The target is a DUF6129 domain-containing protein from Hyphomicrobiales.

Target sequence: MTVNSNDLAEIGKELTAAGVDGALFATLRGRFPHLSWTRCDASDVVEEPFQTIGGFDLHLIDTRDHCVHIVSDPEHATGIILATRSATA

Starting nanobody, numbered sequentially rather than by an antibody scheme: EVQLVESGGGLVQPGRSLTLSCAASGFDVDGRIMGWYRQAPGKQRELVAAIAYNLDYQADSVKGRFTISRDNAKNSIYLQMNSLRPEDTALYYCARMYLSRNGGGTFVWGQGTQVTVSS

Co-folded model of the target and the binder:
């Protein structure tokens, strides 16, 4: 199951509208259970983000071979990383 | 400079426990993707356990026996190894893992600490 444009639009709305809180990630996993969801620090990813929304870098990933591959094409993406930037407030 | 220093390895009898430590410098371990790998003689280095923000991983061969943990105050990660078996004998490496297009990742490695399980 891959990421489609409707998923991306809905995810973008959630990230833009919601404040950063502990429930946001659980909400996204519940609404998009067909995707793999991972959180990390932005410094853990050497690739440029697919999109930056609010306090998050969003990366697309393909995990079909049981490894995490950063991808740039939503049609090849089976999941999403939400990466928090560790900048001072 | 980023450095990882492992400690806690040694010779232990089967069925006993051992805790490995990895002290990090040059970055904060909090929230970072890190793991423990091991390499037995003549074999490839393999992932044993990893810790990330929202999930822990354990290889099937050690599931239920090994636990990875993090202590942010000491800037360290740990591997608690219980019910050790001779096949756990290996050089154990701490790693900081970076995600990339390659799927295999990019790593910063420690020097390794030897664990030997034998009678």
């Amino acid at each position: 199951m891959t990421v489609n444009s409707n998923d991306l639009a809905e995810i973008g709305k959630e990230l833009t509208a919601a404040g950063v809180d502990g429930a946001l990630f659980a909400t996204l996993r519940g609404r998009f259970p067909h995707l793999s969801w991972t959180r990390c620090d932005a410094s853990d990813v050497v690739e440029e983000p697919f999109q930056t929304i609010g306090g998050f870098d969003l990366h697309l990933i393909d995990t079909r071979d049981h490894c995490v591959h950063i991808v740039s094409d939503p049609e090849h993406a089976t999941g999403i990383i939400l990466a928090t930037r560790s900048a001072t407030a | 400079e980023v450095q990882l220093v492992e400690s806690g390895g040694g010779l232990v009898q089967p069925g006993r426990s051992l805790t490995l430590s990895c002290a990090a410098s040059g970055f904060d371990v909090d929230g970072r993707i890190m793991g423990w790998y091991r390499q037995a003689p003549g074999k490839q280095r393999e992932l044993v356990a990893a810790i990330a923000y929202n999930l822990d991983y354990q290889a099937d061969s050690v599931k239920g026996r090994f636990t990875i943990s993090r202590d942010n105050a000491k800037n360290s990660i740990y591997l608690q190894m219980n019910s050790l078996r001779p096949e756990d004998t290996a050089l154990y490496y701490c790693a900081r893992m970076y995600l990339s297009r390659n799927g295999g990742g990019t790593f910063v490695w420690g020097q390794g600490t030897q664990v030997t399980v034998s009678s």

All structures and binding effects described here are computed predictions that experiments would still have to confirm.

What does the swap L99F do, given that the binder's Leu99, in CDR3, pairs its backbone with target Asp44 and Val46 and rests against Val45, Val68 and Ile70? The mutant outperforms the starting design in silico and becomes the template, the design on which further swaps are made. Phe99 keeps those contacts and also reaches target Thr38, Cys40 and Ile81, while binder Arg101 gains a hydrogen bond to target Ser72. The ring probably fills this largely hydrophobic patch more completely than leucine does.

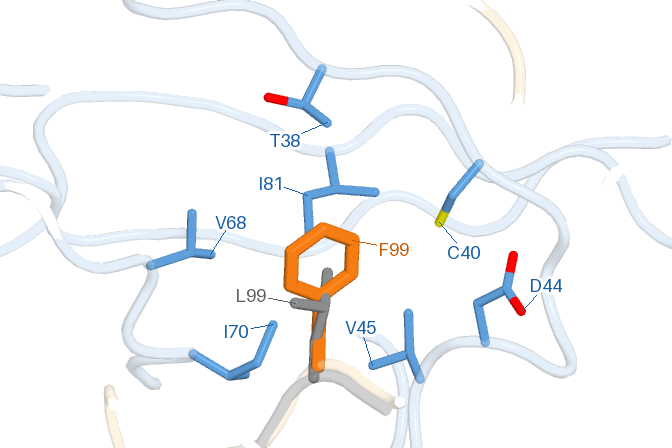
L99F among target Thr38, Cys40, Val45, Val68, Ile70 and Ile81, with the old side chain gray, the new one orange and target residues blue. Throughout, dashed lines are the polar contacts of just the one model drawn; the discussion ignores those that don't recur across predictions.

How does N54V+R96H fare? In the template, Asn54 of CDR2 has no stable contact, whereas Arg96 of CDR3 forms a salt bridge with target Asp44 and hydrogen bonds with the side chain and backbone of target Ser43. This mutant is inferior by the score, so the template stays. Val54 lies against target Phe25 and Arg39, and binder Phe107 meets target Val46. His96, however, offers only a hydrogen bond to Asp44, and binder Arg32 also lets go of Ser43. The polar losses may outweigh the added packing, though this pair alone cannot separate the swaps.

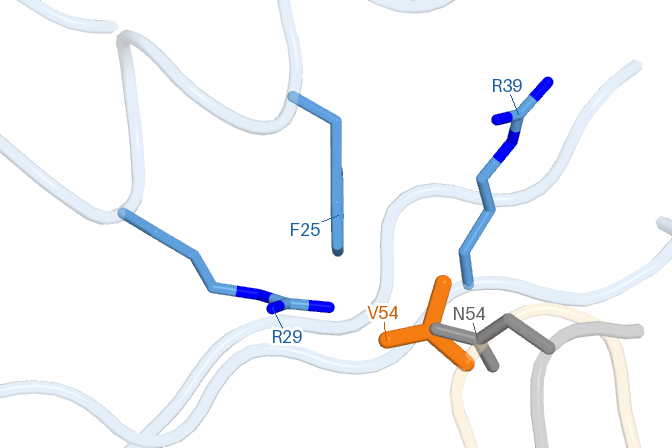
N54V beside target Phe25, Arg29 and Arg39.

Tyr98 in the binder's CDR3 lies against target Asp44 and Val46, so what follows from Y98Q? The mutant underperforms by a wide margin in silico, and no reliable bound arrangement is predicted. Glutamine can form hydrogen bonds but lacks tyrosine's broad, flat face, which may be needed to cover this part of the target.

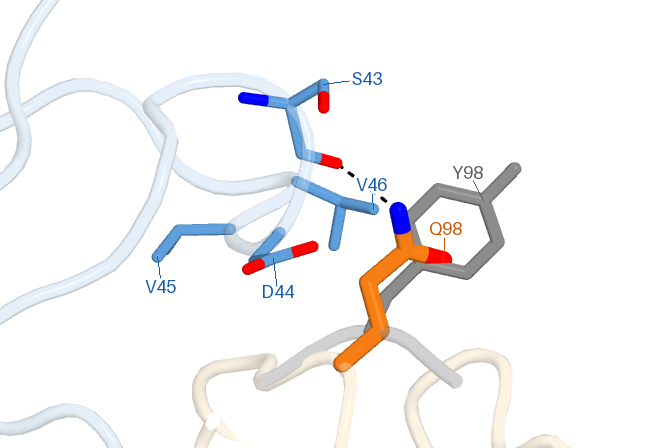
Y98Q beside target Ser43, Asp44, Val45 and Val46.

What if R96H is made alone, replacing the arginine that holds target Ser43 and Asp44? By the score, it is inferior to the template. His96 hydrogen bonds to Asp44, but the salt bridge and the bonds to Ser43 are gone. Binder Arg32, Tyr98 and Arg101 lose contact with target Ser43, Asp44 and Ile70, respectively, although binder Ile33 picks up target Cys40 and binder Asn54 picks up Phe25 and Arg39. Histidine, shorter and mostly uncharged, seems a poor substitute for arginine beside an aspartate.

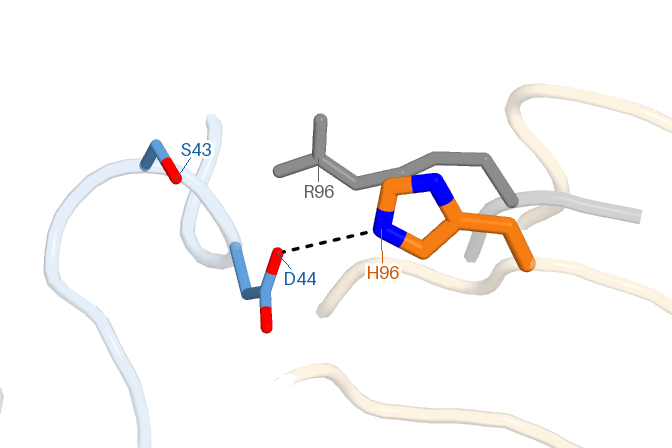
R96H with target Ser43 and Asp44.

What comes of I33H+M97I, when the binder's Ile33 in CDR1 leans on target Asp44 and bonds to it through the backbone, and Met97 in CDR3 only grazes it? The pair is superior by the score, and both swaps enter the template. His33 keeps the backbone hydrogen bond without the packing, Ile97 still only brushes Asp44, and binder Phe99 loses touch with target Thr38. These contacts do not explain the gain, and neither swap can be credited alone.

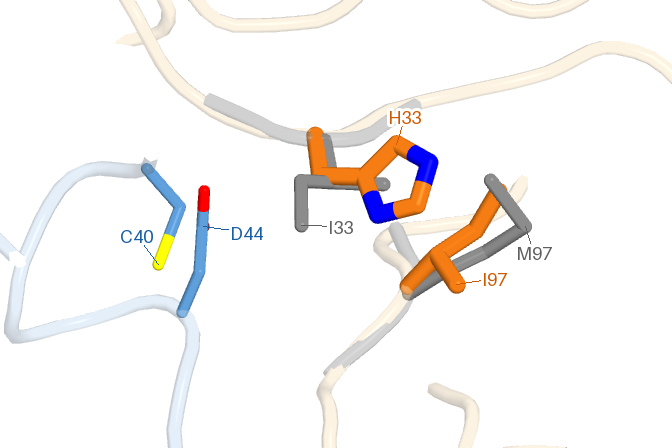
I33H+M97I near target Cys40 and Asp44.

Where does Y53G+F99L rank? The binder's Tyr53, in CDR2, rests on target Arg39 and Cys40, and its Phe99 sits among target Cys40, Val45, Val68, Ile70 and Ile81. In silico, the mutant underperforms the template. Gly53 makes no lasting contact, and Leu99 retains its backbone bonds but packs against only Val45 and Val68. Removing both rings probably leaves less surface buried, in line with the earlier comparison of leucine and phenylalanine.

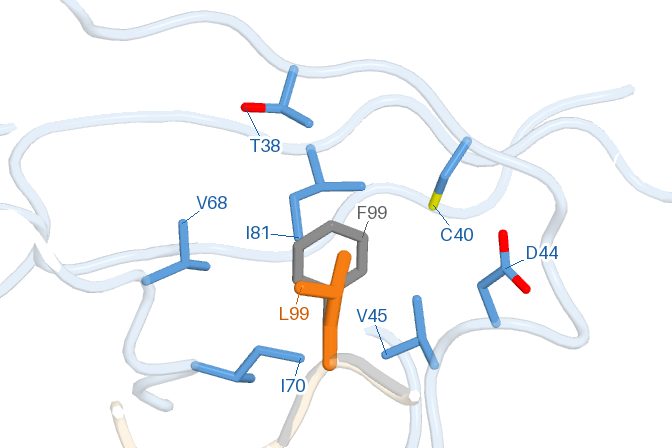
F99L among target Cys40, Val45, Val68, Ile70 and Ile81.

Ser100 of the binder's CDR3 meets target Ile70 through a hydrogen bond between their backbones, so what does S100F change? The mutant is far inferior by the score and cannot be placed on the target with confidence. A residue that bonds through its backbone still needs room for its side chain, and a bulky ring here may crowd the interface or distort the loop.

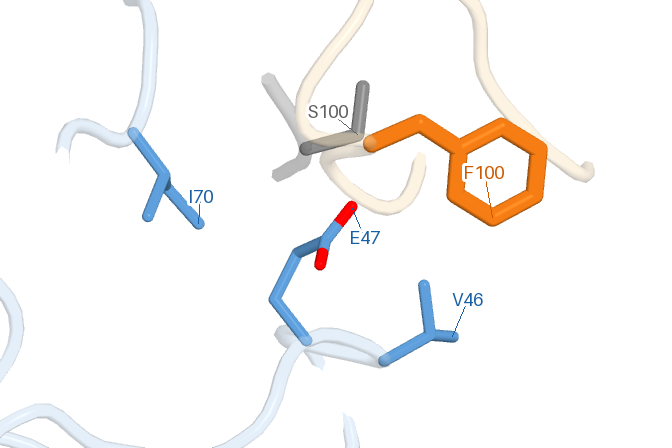
S100F near target Val46, Glu47 and Ile70.

What is the effect of H33V, where the binder's His33 makes only a backbone hydrogen bond to target Asp44? Valine underperforms histidine in silico, so His33 stays. Val33 keeps the bond and adds packing against Asp44, while binder Tyr53 loses its contact with target Cys40. A branched, nonpolar side chain may suit this acidic neighborhood less well than histidine does, even though it touches the target more.

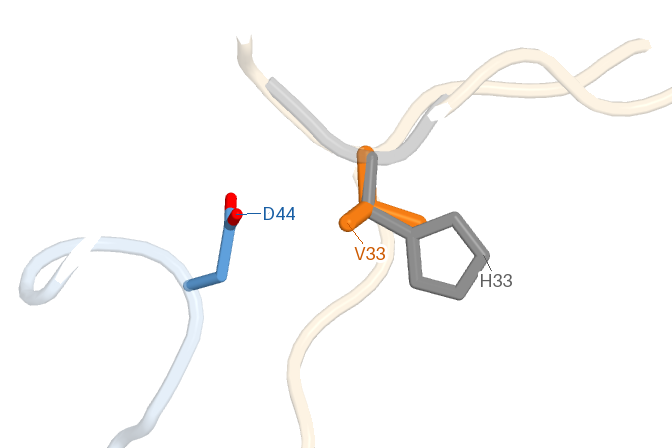
H33V next to target Asp44.

And how does L55N compare, given that Leu55 in the binder's CDR2 has no persistent contact with the target? It outperforms the template in silico and is carried forward. Asn55 has no stable contact either, and the only addition is that binder Arg32 now leans on target Asp44. A polar residue might suit this part of the loop better, but the contacts offer no direct explanation.

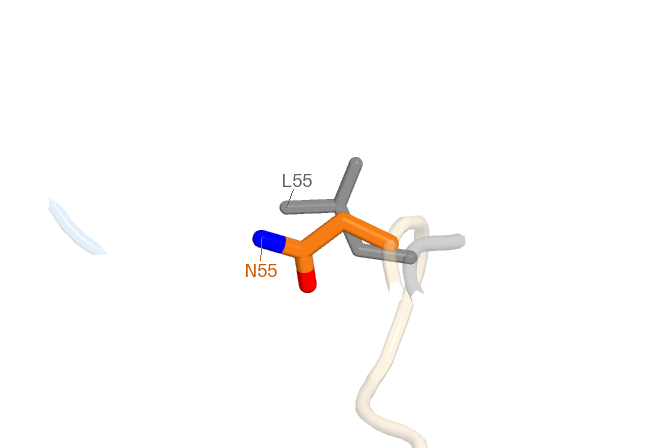
L55N, with no target residue near enough to be drawn.

What happens with S100N+R101D in CDR3? Binder Ser100 pairs with the backbone of target Ile70. Binder Arg101 forms a salt bridge with target Glu47, lies along Glu47 and Ile70, hydrogen bonds to Ser72, and uses its backbone to bond to Glu47 and His69. The result is far inferior by the score. Asn100 preserves the backbone pairing and Asp101 still touches Glu47 and Ile70, but the salt bridge and the bonds to His69 and Ser72 vanish, as does binder Arg32's packing on target Asp44. Asp101 puts a negative charge beside Glu47, so repulsion is a likely contributor.

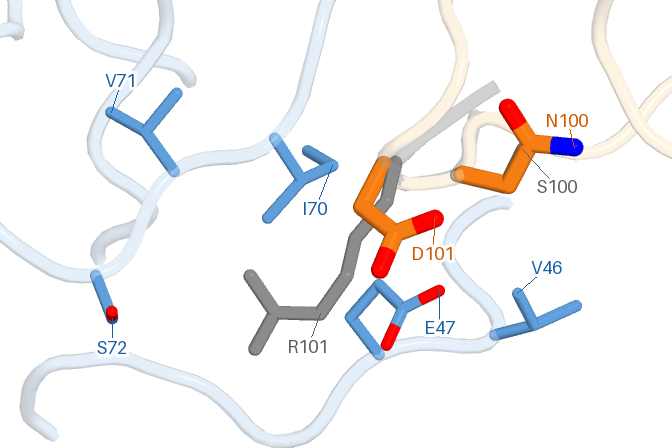
S100N+R101D with target Val46, Glu47, Ile70, Val71 and Ser72.

How does the design respond to R32N+H33E in CDR1? Binder Arg32 forms a salt bridge with target Asp41, rests on Asp41 and Asp44, and hydrogen bonds to Ser43 and Ser86, while binder His33 bonds to Asp44 through its backbone. This mutant underperforms heavily in silico, with no dependable model of the complex. Together the swaps remove a positive charge and add a negative one, which probably sits badly with the target's aspartates.

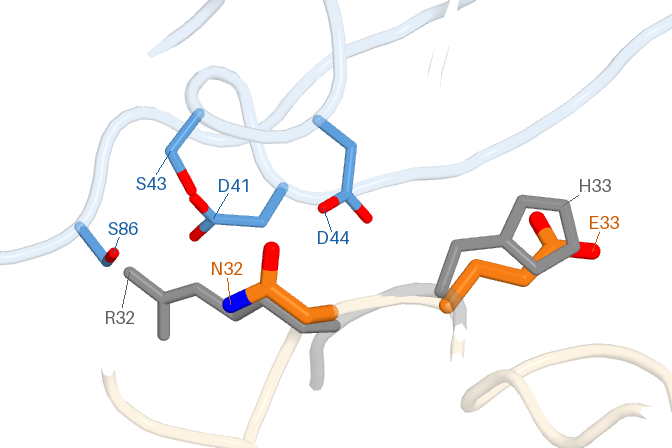
R32N+H33E laid onto the template's pose, beside target Asp41, Ser43, Asp44 and Ser86.

What about S100L+R101W, which replaces the serine paired with target Ile70 and the arginine engaging target Glu47, His69, Ile70 and Ser72? By the score it is greatly inferior, and its position on the target is uncertain. Leucine adds bulk where phenylalanine was poorly tolerated, and tryptophan cannot supply a salt bridge. Either change, or both, could be responsible.

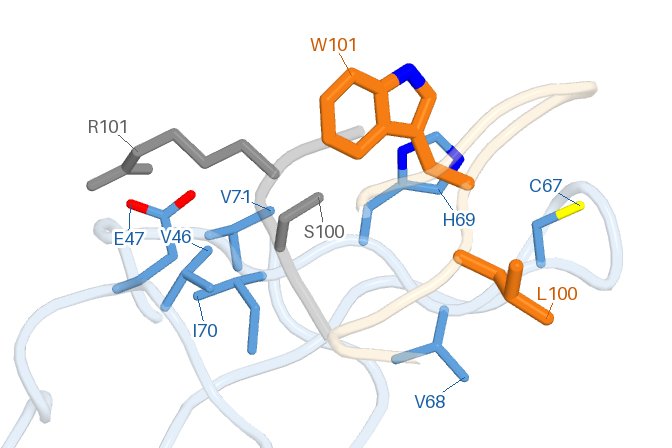
S100L+R101W laid onto the template's pose, near target Val46, Glu47, His69 and Ile70.

What does R96Q make of the binder arginine's links to target Ser43 and Asp44? The mutant strongly underperforms the template in silico, and no trustworthy complex emerges. Glutamine is polar but neutral and shorter than arginine. Taken with the histidine result, this suggests that the position needs charge and reach as well as the ability to hydrogen bond.

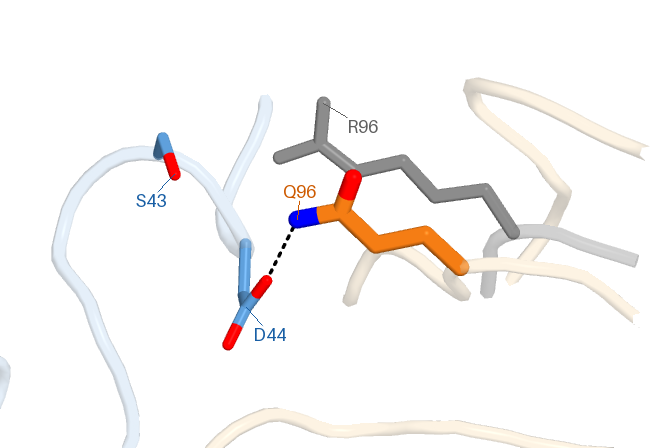
R96Q with target Ser43 and Asp44.

How does I97L+R101G turn out, when binder Ile97 merely skims target Asp44 and binder Arg101 spans target Glu47, His69, Ile70 and Ser72? It is inferior by the score, and by a large margin. Leu97 remains at the fringe, and Gly101 keeps only the backbone bond to Glu47. Binder Arg32 and Tyr98 lose their packing on Asp44, while binder His33 settles against it and Phe107 reaches target Val46. Losing the arginine side chain, perhaps with a more flexible loop, is the likelier cause, though the swaps are not tested apart.

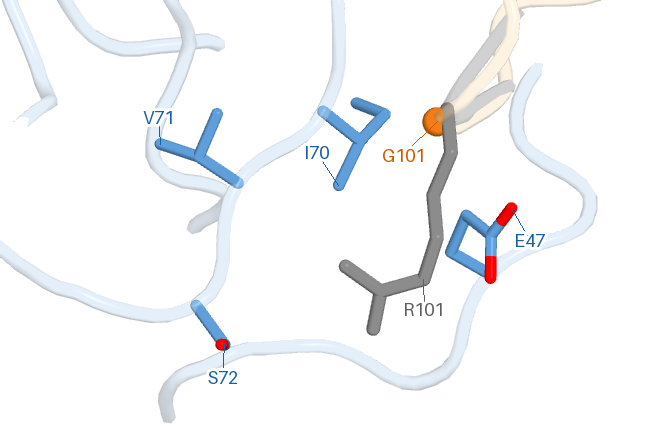
R101G near target Glu47, Ile70, Val71 and Ser72.

What does S100F do now that the template carries Asn55, with Ser100 still bonded to the backbone of target Ile70? Once again it underperforms severely in silico and yields no convincing placement. The change in CDR2 apparently does nothing to help CDR3 accommodate the ring.

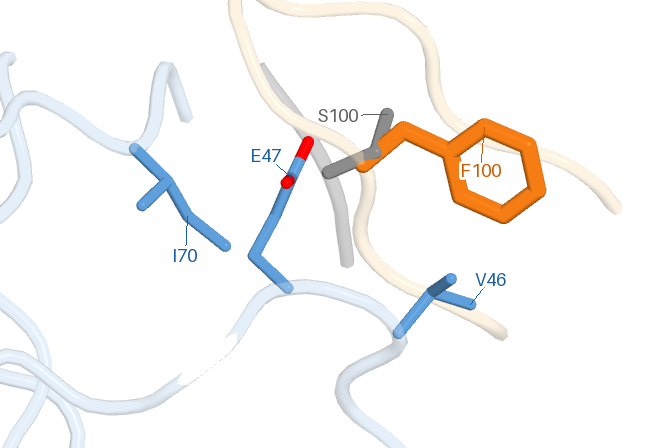
S100F beside target Val46, Glu47 and Ile70.

Where does H33A+Y98W land, with binder His33 bonded through its backbone to target Asp44 and binder Tyr98 covering target Asp44 and Val46? This mutant is far inferior by the score, and the way it would bind is unresolved. Tryptophan may be too large for the space tyrosine occupies, but histidine is removed at the same time, so the larger ring cannot take the blame alone.

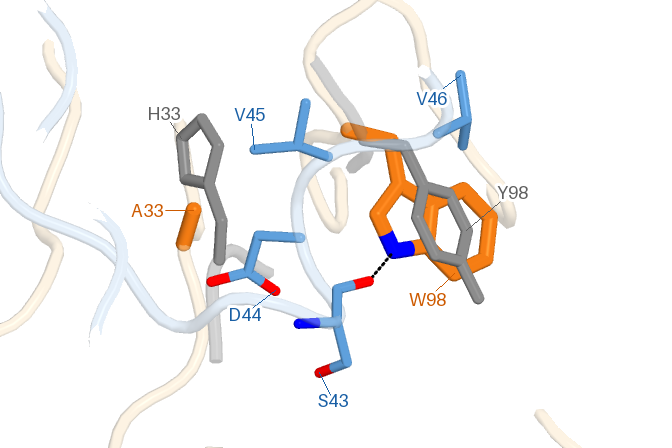
H33A+Y98W near target Ser43, Asp44, Val45 and Val46.

Binder Tyr53 hydrogen bonds to target Arg39 and lies against Arg39 and Cys40, so what results from Y53D? In silico, the mutant underperforms by a long way. Asp53 hardly reaches Arg39, and binder His33 replaces Arg32 in packing against target Asp44. Although its charge complements arginine, aspartate is probably too short to do the ring's work, and it may also be repelled by nearby target Asp41.

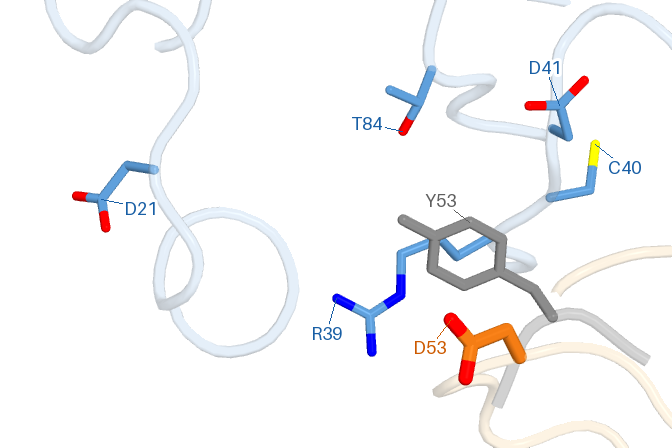
Y53D with target Asp21, Arg39, Cys40, Asp41 and Thr84.

The best design of the series carries I33H+L55N+M97I+L99F. It is far superior to the starting nanobody by the score, and its interface is predicted with confidence.

Final sequence: EVQLVESGGGLVQPGRSLTLSCAASGFDVDGRHMGWYRQAPGKQRELVAAIAYNNDYQADSVKGRFTISRDNAKNSIYLQMNSLRPEDTALYYCARIYFSRNGGGTFVWGQGTQVTVSS

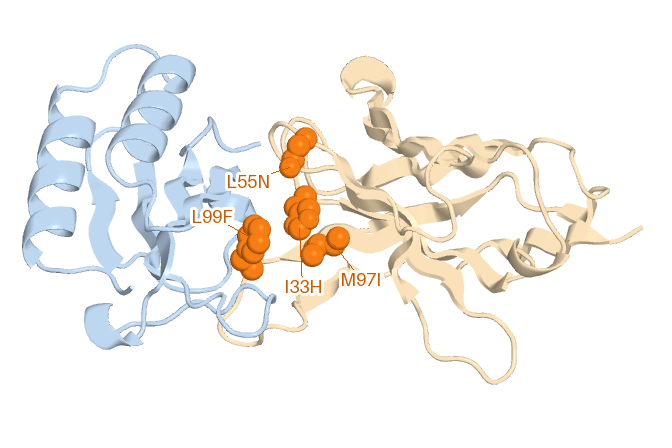
The whole final complex, with the target pale blue, the binder pale orange and the side chains that differ from the start as orange spheres.

Against this target, the predictions favor a CDR3 whose backbone, at positions 99, 100, 101 and 103, bonds to target Asp44, Val46, Glu47, His69 and Ile70. At its center they prefer phenylalanine to leucine at binder position 99, filling the patch formed by target Cys40, Val45, Val68, Ile70 and Ile81. Tyrosines extend the packing, with binder Tyr98 on target Asp44 and Val46 and binder Tyr53 on target Arg39 and Cys40.

Around this core they favor long, positive side chains: binder Arg32, Arg96 and Arg101 facing target Asp41, Asp44 and Glu47, respectively. The evidence is cleanest for Arg96, since the others change only in paired swaps. On the binder they also favor a small serine at 100, histidine over valine at 33 and asparagine over leucine at 55, while the contribution of Ile97 remains unknown. They argue against bulk at 100, shorter or neutral replacements for the arginines, acidic residues near the target's own, and giving up the rings at 53, 98 and 99.